The target is a toxin from the Microgenomates group, with this sequence: MTIKANFEYNEDKNQFLKSLRGVSFEDVVDAAEKGDILDNIEHPNKIKYPNQRILVVKIRDYVYAVPYVLTKDGRAFLKTMYANRELNSIYLKYAKDAKK

The starting binder was this nanobody, numbered sequentially along its chain: EVQLVESGGGLVQAGGSLRLSCAASGFINPIRKMDWYRQAPGKQRVVVASILNGELIVYSNSVKGRFTISRDNAKNTVYLQMNSLKPEDTAVYYCAARTTDTPRNKYVIYWGQGTQVTVSS

The predicted pose of the binder on its target:
Amino acid sequence: MTIKANFEYNEDKNQFLKSLRGVSFEDVVDAAEKGDILDNIEHPNKIKYPNQRILVVKIRDYVYAVPYVLTKDGRAFLKTMYANRELNSIYLKYAKDAKK
Amino acid sequence: EVQLVESGGGLVQAGGSLRLSCAASGFINPIRKMDWYRQAPGKQRVVVASILNGELIVYSNSVKGRFTISRDNAKNTVYLQMNSLKPEDTAVYYCAARTTDTPRNKYVIYWGQGTQVTVSS
Repeated sequence: MTIKANFEYNEDKNQFLKSLRGVSFEDVVDAAEKGDILDNIEHPNKIKYPNQRILVVKIRDYVYAVPYVLTKDGRAFLKTMYANRELNSIYLKYAKDAKK
Repeated sequence: EVQLVESGGGLVQAGGSLRLSCAASGFINPIRKMDWYRQAPGKQRVVVASILNGELIVYSNSVKGRFTISRDNAKNTVYLQMNSLKPEDTAVYYCAARTTDTPRNKYVIYWGQGTQVTVSS
């Protein structure tokens, strides 16, 4: 169990993600430091995953879904992460400053 | 019209405290995330604290343990309590809010005009 900032994760899973997907939970930690955790949404499969939510995270100009559960210490235990075309279309396609 | 209005900035001695407020108005859709950013002279604007939907809170390492973000949902207002202030915290502080601007398809960022915080030695 690895703990960094407000996040926890399994290090074996982290290494798996690095080797097979070229991303890591450290990328999520780095995104948080940059303000690139964009949203926190309900898990679409609430029956199978009733206690999971999904962080919408921008990493290197693409959007990833990061399922997690909240620990009793208030940290996010990250379960996995994957690129998501639908979320990318919603969150990255239109990142315009609208303060006018 | 969507507006974010920061207040509470000022001049304070090192070791002191300030409380910033950001009042949001004119939002049609729920606010998904509110942030405090800061920009020191000659530097990039950087995030210092965020509060996301579902009450997930994230701090930058430089402010963790000293700053506290909180939200009053009834007033659509976010606060930044800044304790143990250092000269390095001197910056213009900006509130940001993120929402969907139209049904289901657009993620938009709104910015306030900023409030100056100056921490003297």

Every structure and effect described here was computed, and none was measured in an experiment.

Round one made the mutations L52K+Y110T, and computed binding went down steeply. In the starting nanobody, L52 in CDR2 lay against the toxin's I37, D39 and N40, while Y110 in CDR3 rested on the toxin's A98. The variant could not be placed reliably on the target. A charge in place of the packed leucine may have been costly, but this round could not separate that from losing the aromatic ring. The starting sequence remained the working design.

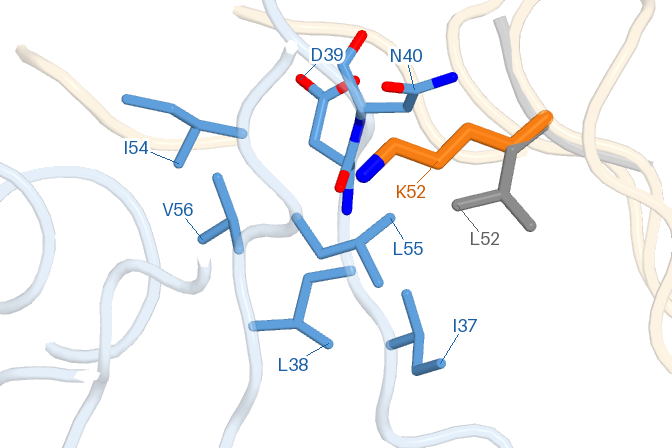
L52K is overlaid on the earlier pose near toxin I37, D39 and N40, with the old side chain gray, the new one orange and target residues blue. Throughout, dashed lines are the polar contacts of just the one model drawn; a bond that most other predictions lack is treated as absent in the text.

Round two tried I109A in CDR3, and predicted binding hardly moved. I109 had formed a backbone-to-backbone hydrogen bond with the toxin's A98, whereas alanine only grazed that residue. The binder's K33 and Y110 also lost their packing, apparently at little cost. Isoleucine stayed.

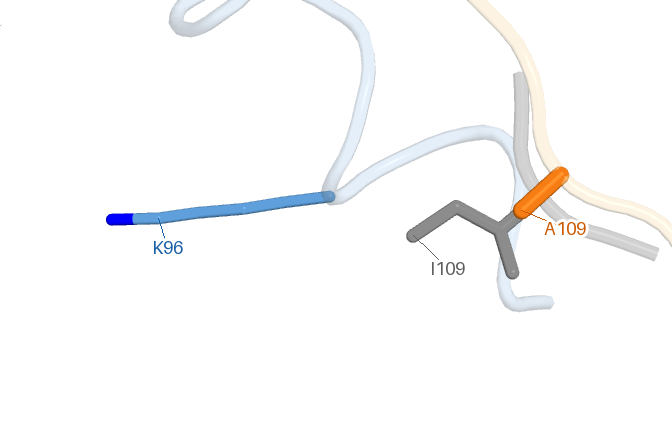
I109A is shown beside the toxin's K96.

In round three, with Y110W, the nanobody was predicted to bind more tightly. Tryptophan sat against the toxin's A98, as tyrosine had, and the binder's K33 stopped packing against toxin I37. The larger ring may have covered more surface, though no new contact accounted for the gain. W110 entered the working design.

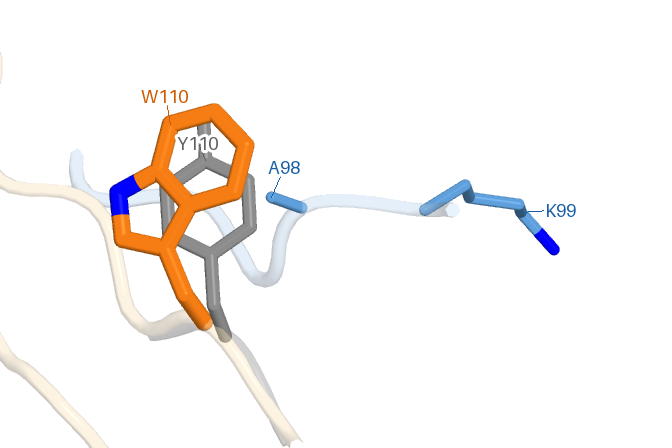
Y110W appears with the toxin's A98 and K99.

Round four made I57V in CDR2, which left computed binding about level. Both residues hydrogen-bonded to the toxin's N6 through their backbone, an interaction that need not depend on one extra side-chain carbon. The mutation was not kept.

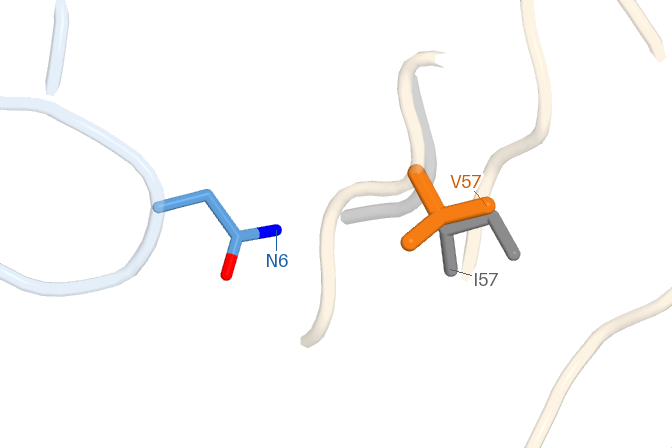
I57V is drawn next to the toxin's N6.

Round five combined E55Q+L56H, and the variant was predicted to bind far more weakly. Of these CDR2 neighbours, E55 had no consistent partner, while L56 leaned on the toxin's L55. No dependable arrangement of the complex emerged afterwards. A polar histidine could have spoiled the leucine-to-leucine contact, but removing the adjacent negative charge might also have mattered. Both mutations were dropped.

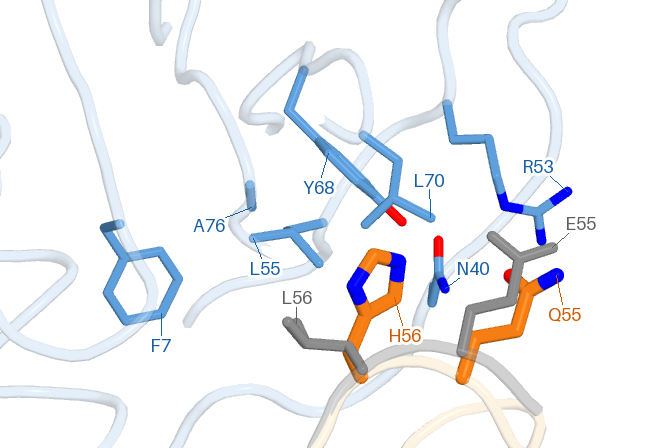
E55Q+L56H is overlaid on the earlier pose, among toxin residues including N40, R53, L55 and Y68.

With L52K+W110Y in round six, computed binding fell sharply. Again the variant found no trustworthy position on the toxin. Because Y110 simply restored the original residue, this was the starting nanobody with L52K alone, which pointed to the lysine as the reason the pose was lost. Leucine's site against toxin I37, D39 and N40 seemed to need a nonpolar side chain despite the nearby acid. The working design stood.

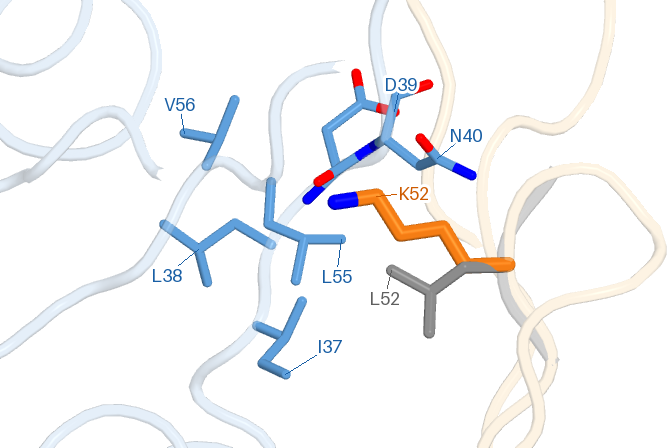
L52K is superimposed on the earlier pose beside the toxin's I37, L38, D39 and N40.

Round seven introduced V58Y in CDR2, and computed binding went down. Tyrosine still touched A32 in a toxin helix, as valine had, but the binder's L52 came off toxin I37. In CDR3, Y107 left toxin A95 and I109 lost its backbone bond to toxin K96. The bulky ring may have nudged the nanobody out of its fit, and valine was retained.

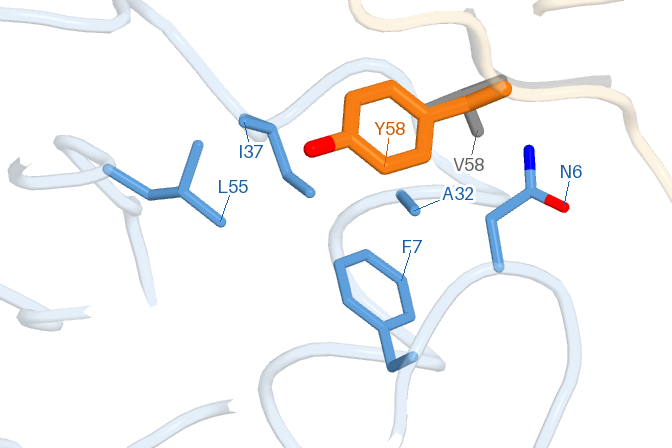
V58Y is shown with toxin residues including F7, A32 and I37.

Round eight tested I109G, and predicted binding was essentially unchanged. The backbone of I109 had bonded to the toxin's K96 and A98, and glycine kept the bond to A98. Meanwhile the binder's K33 picked up packing with toxin L38, and Y107 gained a backbone bond to toxin I90. The isoleucine side chain looked dispensable, but the working design did not change.

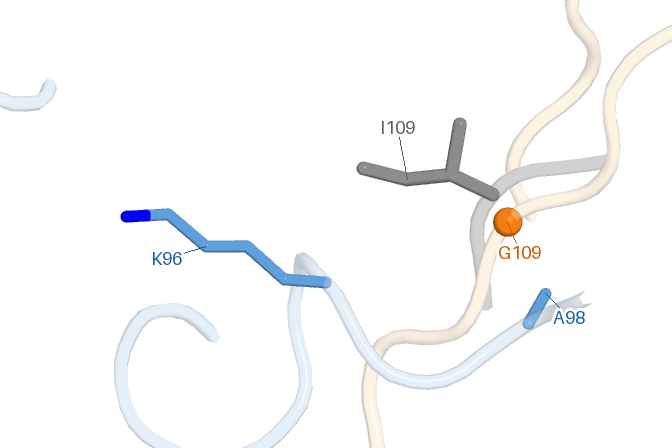
I109G appears alongside the toxin's K96 and A98.

In round nine, Y107R sent computed binding far down. This CDR3 tyrosine had nestled against the toxin's L38, Y91 and A95 and hydrogen-bonded to the backbone at L38 and K96. Arginine instead formed a salt bridge with toxin D39 and lay along I90, Y91 and Y94, with a hydrogen bond to Y91. The nanobody shifted, and its L56 parted from toxin L55. The new charge pairing apparently could not repay the loss of the ring's fit at toxin L38, so tyrosine stayed.

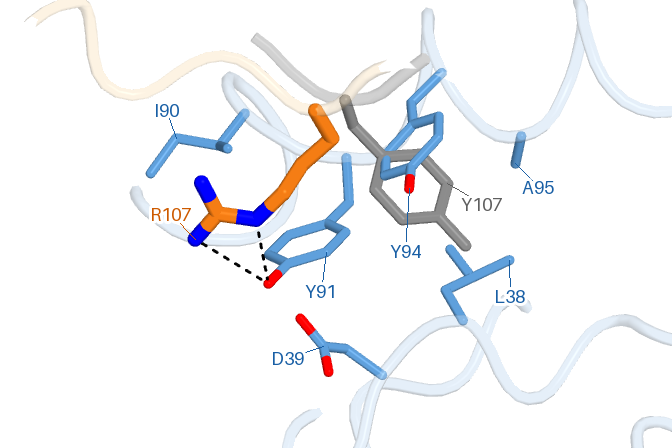
Y107R is drawn among the toxin's L38, D39, I90, Y91, Y94 and A95.

Round ten paired N105S+I109D in CDR3, giving a variant predicted to bind more weakly. N105 had rested on the toxin's I90, which the shorter serine scarcely reached. D109 lay against toxin Y94 and gave up the backbone bonds to K96 and A98. New hydrogen bonds from the binder's R98 evidently did not compensate. Either mutation could have been responsible, and neither was carried forward.

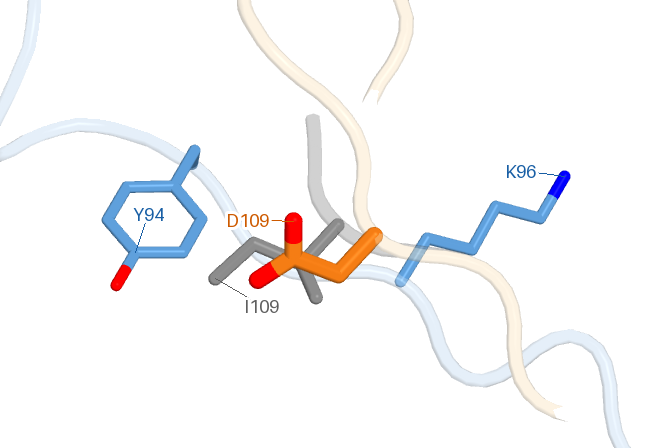
I109D is shown near the toxin's Y94 and K96.

Round eleven tried Y107Q, and computed binding dropped. Glutamine preserved the hydrogen bond to the backbone of toxin L38 and still touched Y91, but it no longer packed against L38 or A95. Keeping that bond may explain why it suffered less than arginine, while the missing ring may explain why it trailed tyrosine. The working design kept Y107.

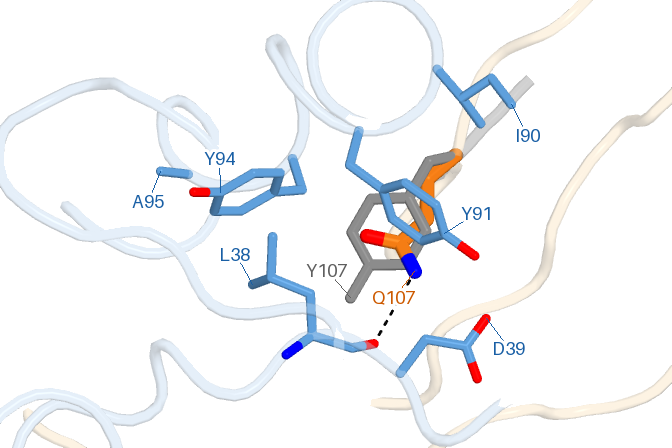
Y107Q appears with toxin residues including L38, I90, Y91 and A95.

For I109V, in round twelve, computed binding held steady. Valine reproduced isoleucine's backbone hydrogen bonds with the toxin's K96 and A98, consistent with a position that worked mostly through its main chain. It was not adopted.

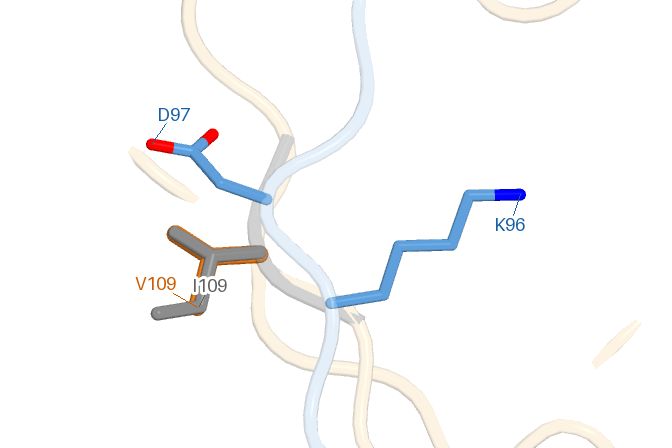
I109V is drawn beside the toxin's K96 and D97.

Round thirteen made E55D, and computed binding went up. Glutamate had lacked a steady contact, but aspartate formed a backbone-to-backbone hydrogen bond with I3, near the toxin's amino terminus. Its CDR2 neighbours changed partners too: L56 moved from toxin L55 to I3 and N40, and I57 traded its bond to toxin N6 for packing against T2. Aspartate is often comfortable in tight turns, so it may have favored a loop shape that could pair with this stretch of the toxin. D55 joined W110 in the working design.

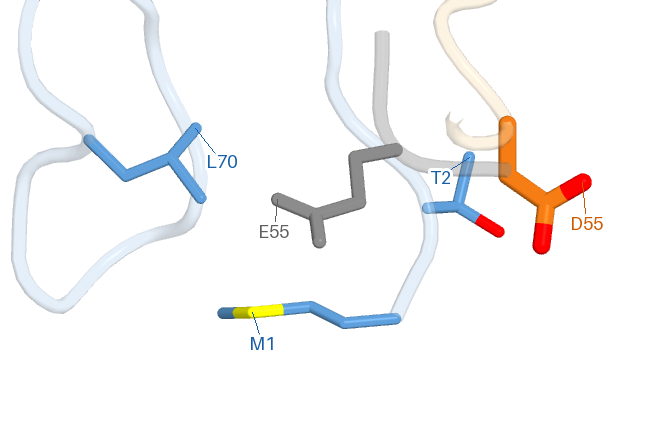
E55D is shown with the toxin's M1, T2 and L70.

Round fourteen tested W110Y, with no appreciable change in predicted binding. By now tryptophan only brushed the toxin's A98, and tyrosine settled against it. The binder's K106 gained hydrogen bonding to toxin S89, while N105 lost contact with toxin I90. Tryptophan's earlier advantage therefore seemed to depend on the rest of the interface. It remained in the working design.

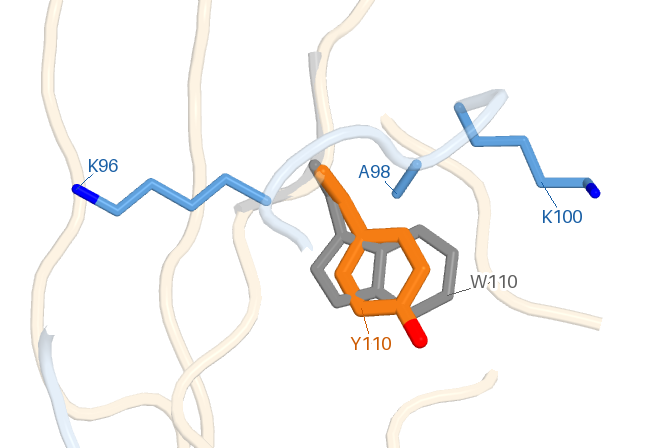
W110Y appears next to the toxin's K96, A98 and K100.

Round fifteen brought N53T+T100I, and the nanobody was predicted to bind more tightly. In CDR2, threonine kept the hydrogen bonds that asparagine had made with the toxin's N40. In CDR3, T100 had touched toxin Y91, and isoleucine extended that contact to I90, while the binder's K106 gained a bond to the backbone of toxin S89. Fuller nonpolar cover of this helix was a plausible cause, but neither mutation was tested alone. Both went into the working design.

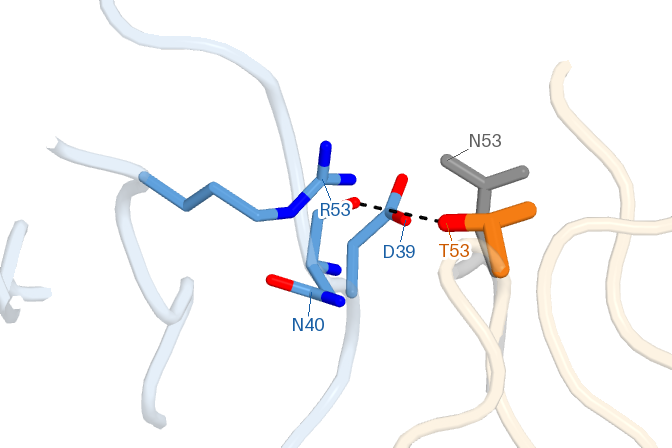
N53T is drawn with the toxin's D39, N40 and R53.

Round sixteen tried I109A in this new background, and computed binding stayed about where it was. Isoleucine had only skimmed the toxin's loop from Y94 to D97, and alanine made a similarly faint contact with A98. There seemed to be little to lose or gain, and I109 was left in place.

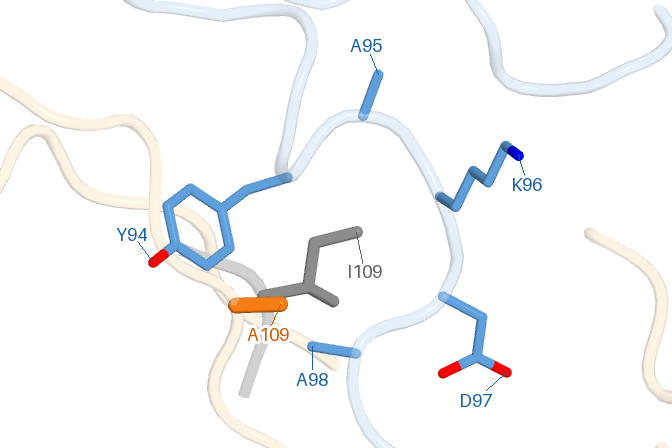
I109A is shown along the toxin's Y94 to A98.

In round seventeen, K33N+K106V lowered computed binding by a wide margin. K33 in CDR1 had hydrogen-bonded to the backbone of the toxin's G35 and I37, whereas the shorter asparagine bonded to D39. In CDR3, V106 lost lysine's bond to toxin S89 and touched K93 instead. The binder's R32, V47 and L52 all lost packing on the toxin between K34 and D39. That suggested K33 helped seat this region, although the two mutations were not separated. The pair was discarded.

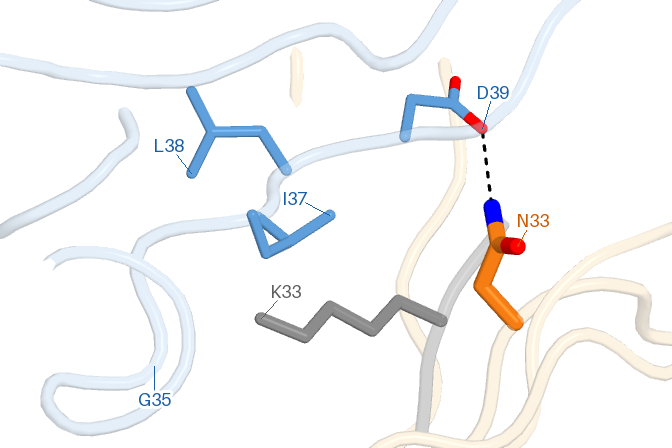
K33N appears beside the toxin's G35, I37, L38 and D39.

Round eighteen introduced D55F, and the variant was predicted to bind much more weakly. Phenylalanine made no lasting contact, and aspartate's backbone bond to the toxin's I3 disappeared. The binder's L56 and I57 also let go of toxin I3, and I57 lost T2. This fitted the idea that a short, turn-friendly residue held CDR2 in shape for pairing. Aspartate stayed.

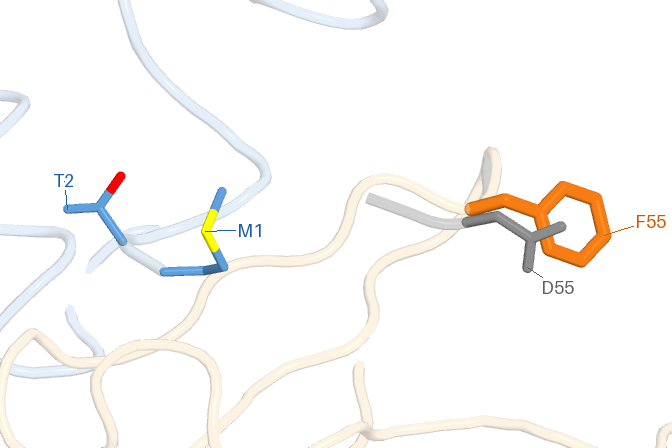
D55F is drawn near the toxin's M1 and T2.

The best design overall was the one from round fifteen. It carried N53T+E55D+T100I+Y110W, had a confidently modelled interface, and was predicted to bind far more tightly than the starting nanobody.

Its sequence was: EVQLVESGGGLVQAGGSLRLSCAASGFINPIRKMDWYRQAPGKQRVVVASILTGDLIVYSNSVKGRFTISRDNAKNTVYLQMNSLKPEDTAVYYCAARTIDTPRNKYVIWWGQGTQVTVSS

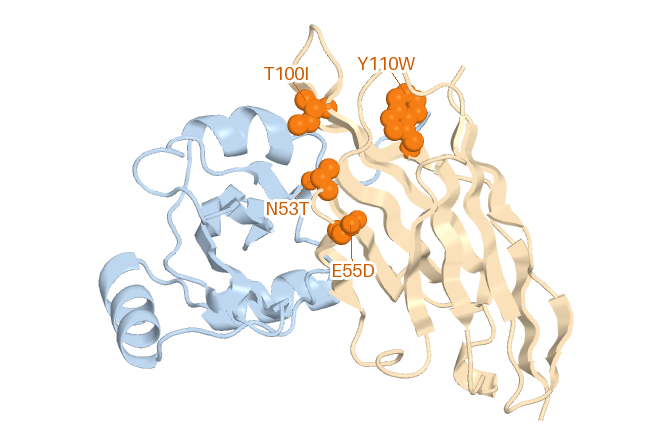
The whole final complex shows the toxin in pale blue and the nanobody in pale orange, with side chains that differ from the start as orange spheres.

So what did this toxin want from a binder? Along its stretch from A32 to N40, the predictions favored a nonpolar leucine at binder position 52 and a compact valine at 58. Beside them, the binder's R32 formed a salt bridge with toxin D39, K33 reached the toxin's backbone, and framework residues V47 and N61 added support. At the toxin's amino terminus, they favored backbone pairing with CDR2, with a short aspartate at binder position 55 and nonpolar side chains at 56 and 57. Around toxin L38, I90 and Y91, they favored a tyrosine at binder position 107 that could both pack and hydrogen-bond, along with isoleucine at 100, which was tested only together with threonine at 53.

Binder position 109 tolerated smaller uncharged residues, and either tryptophan or tyrosine served at 110 once D55 was present. The predictions argued against lysine at 52, a bulky ring at 55 or 58, and arginine or glutamine at 107. With less certainty about which mutation mattered, they also disfavored E55Q+L56H, N105S+I109D and K33N+K106V.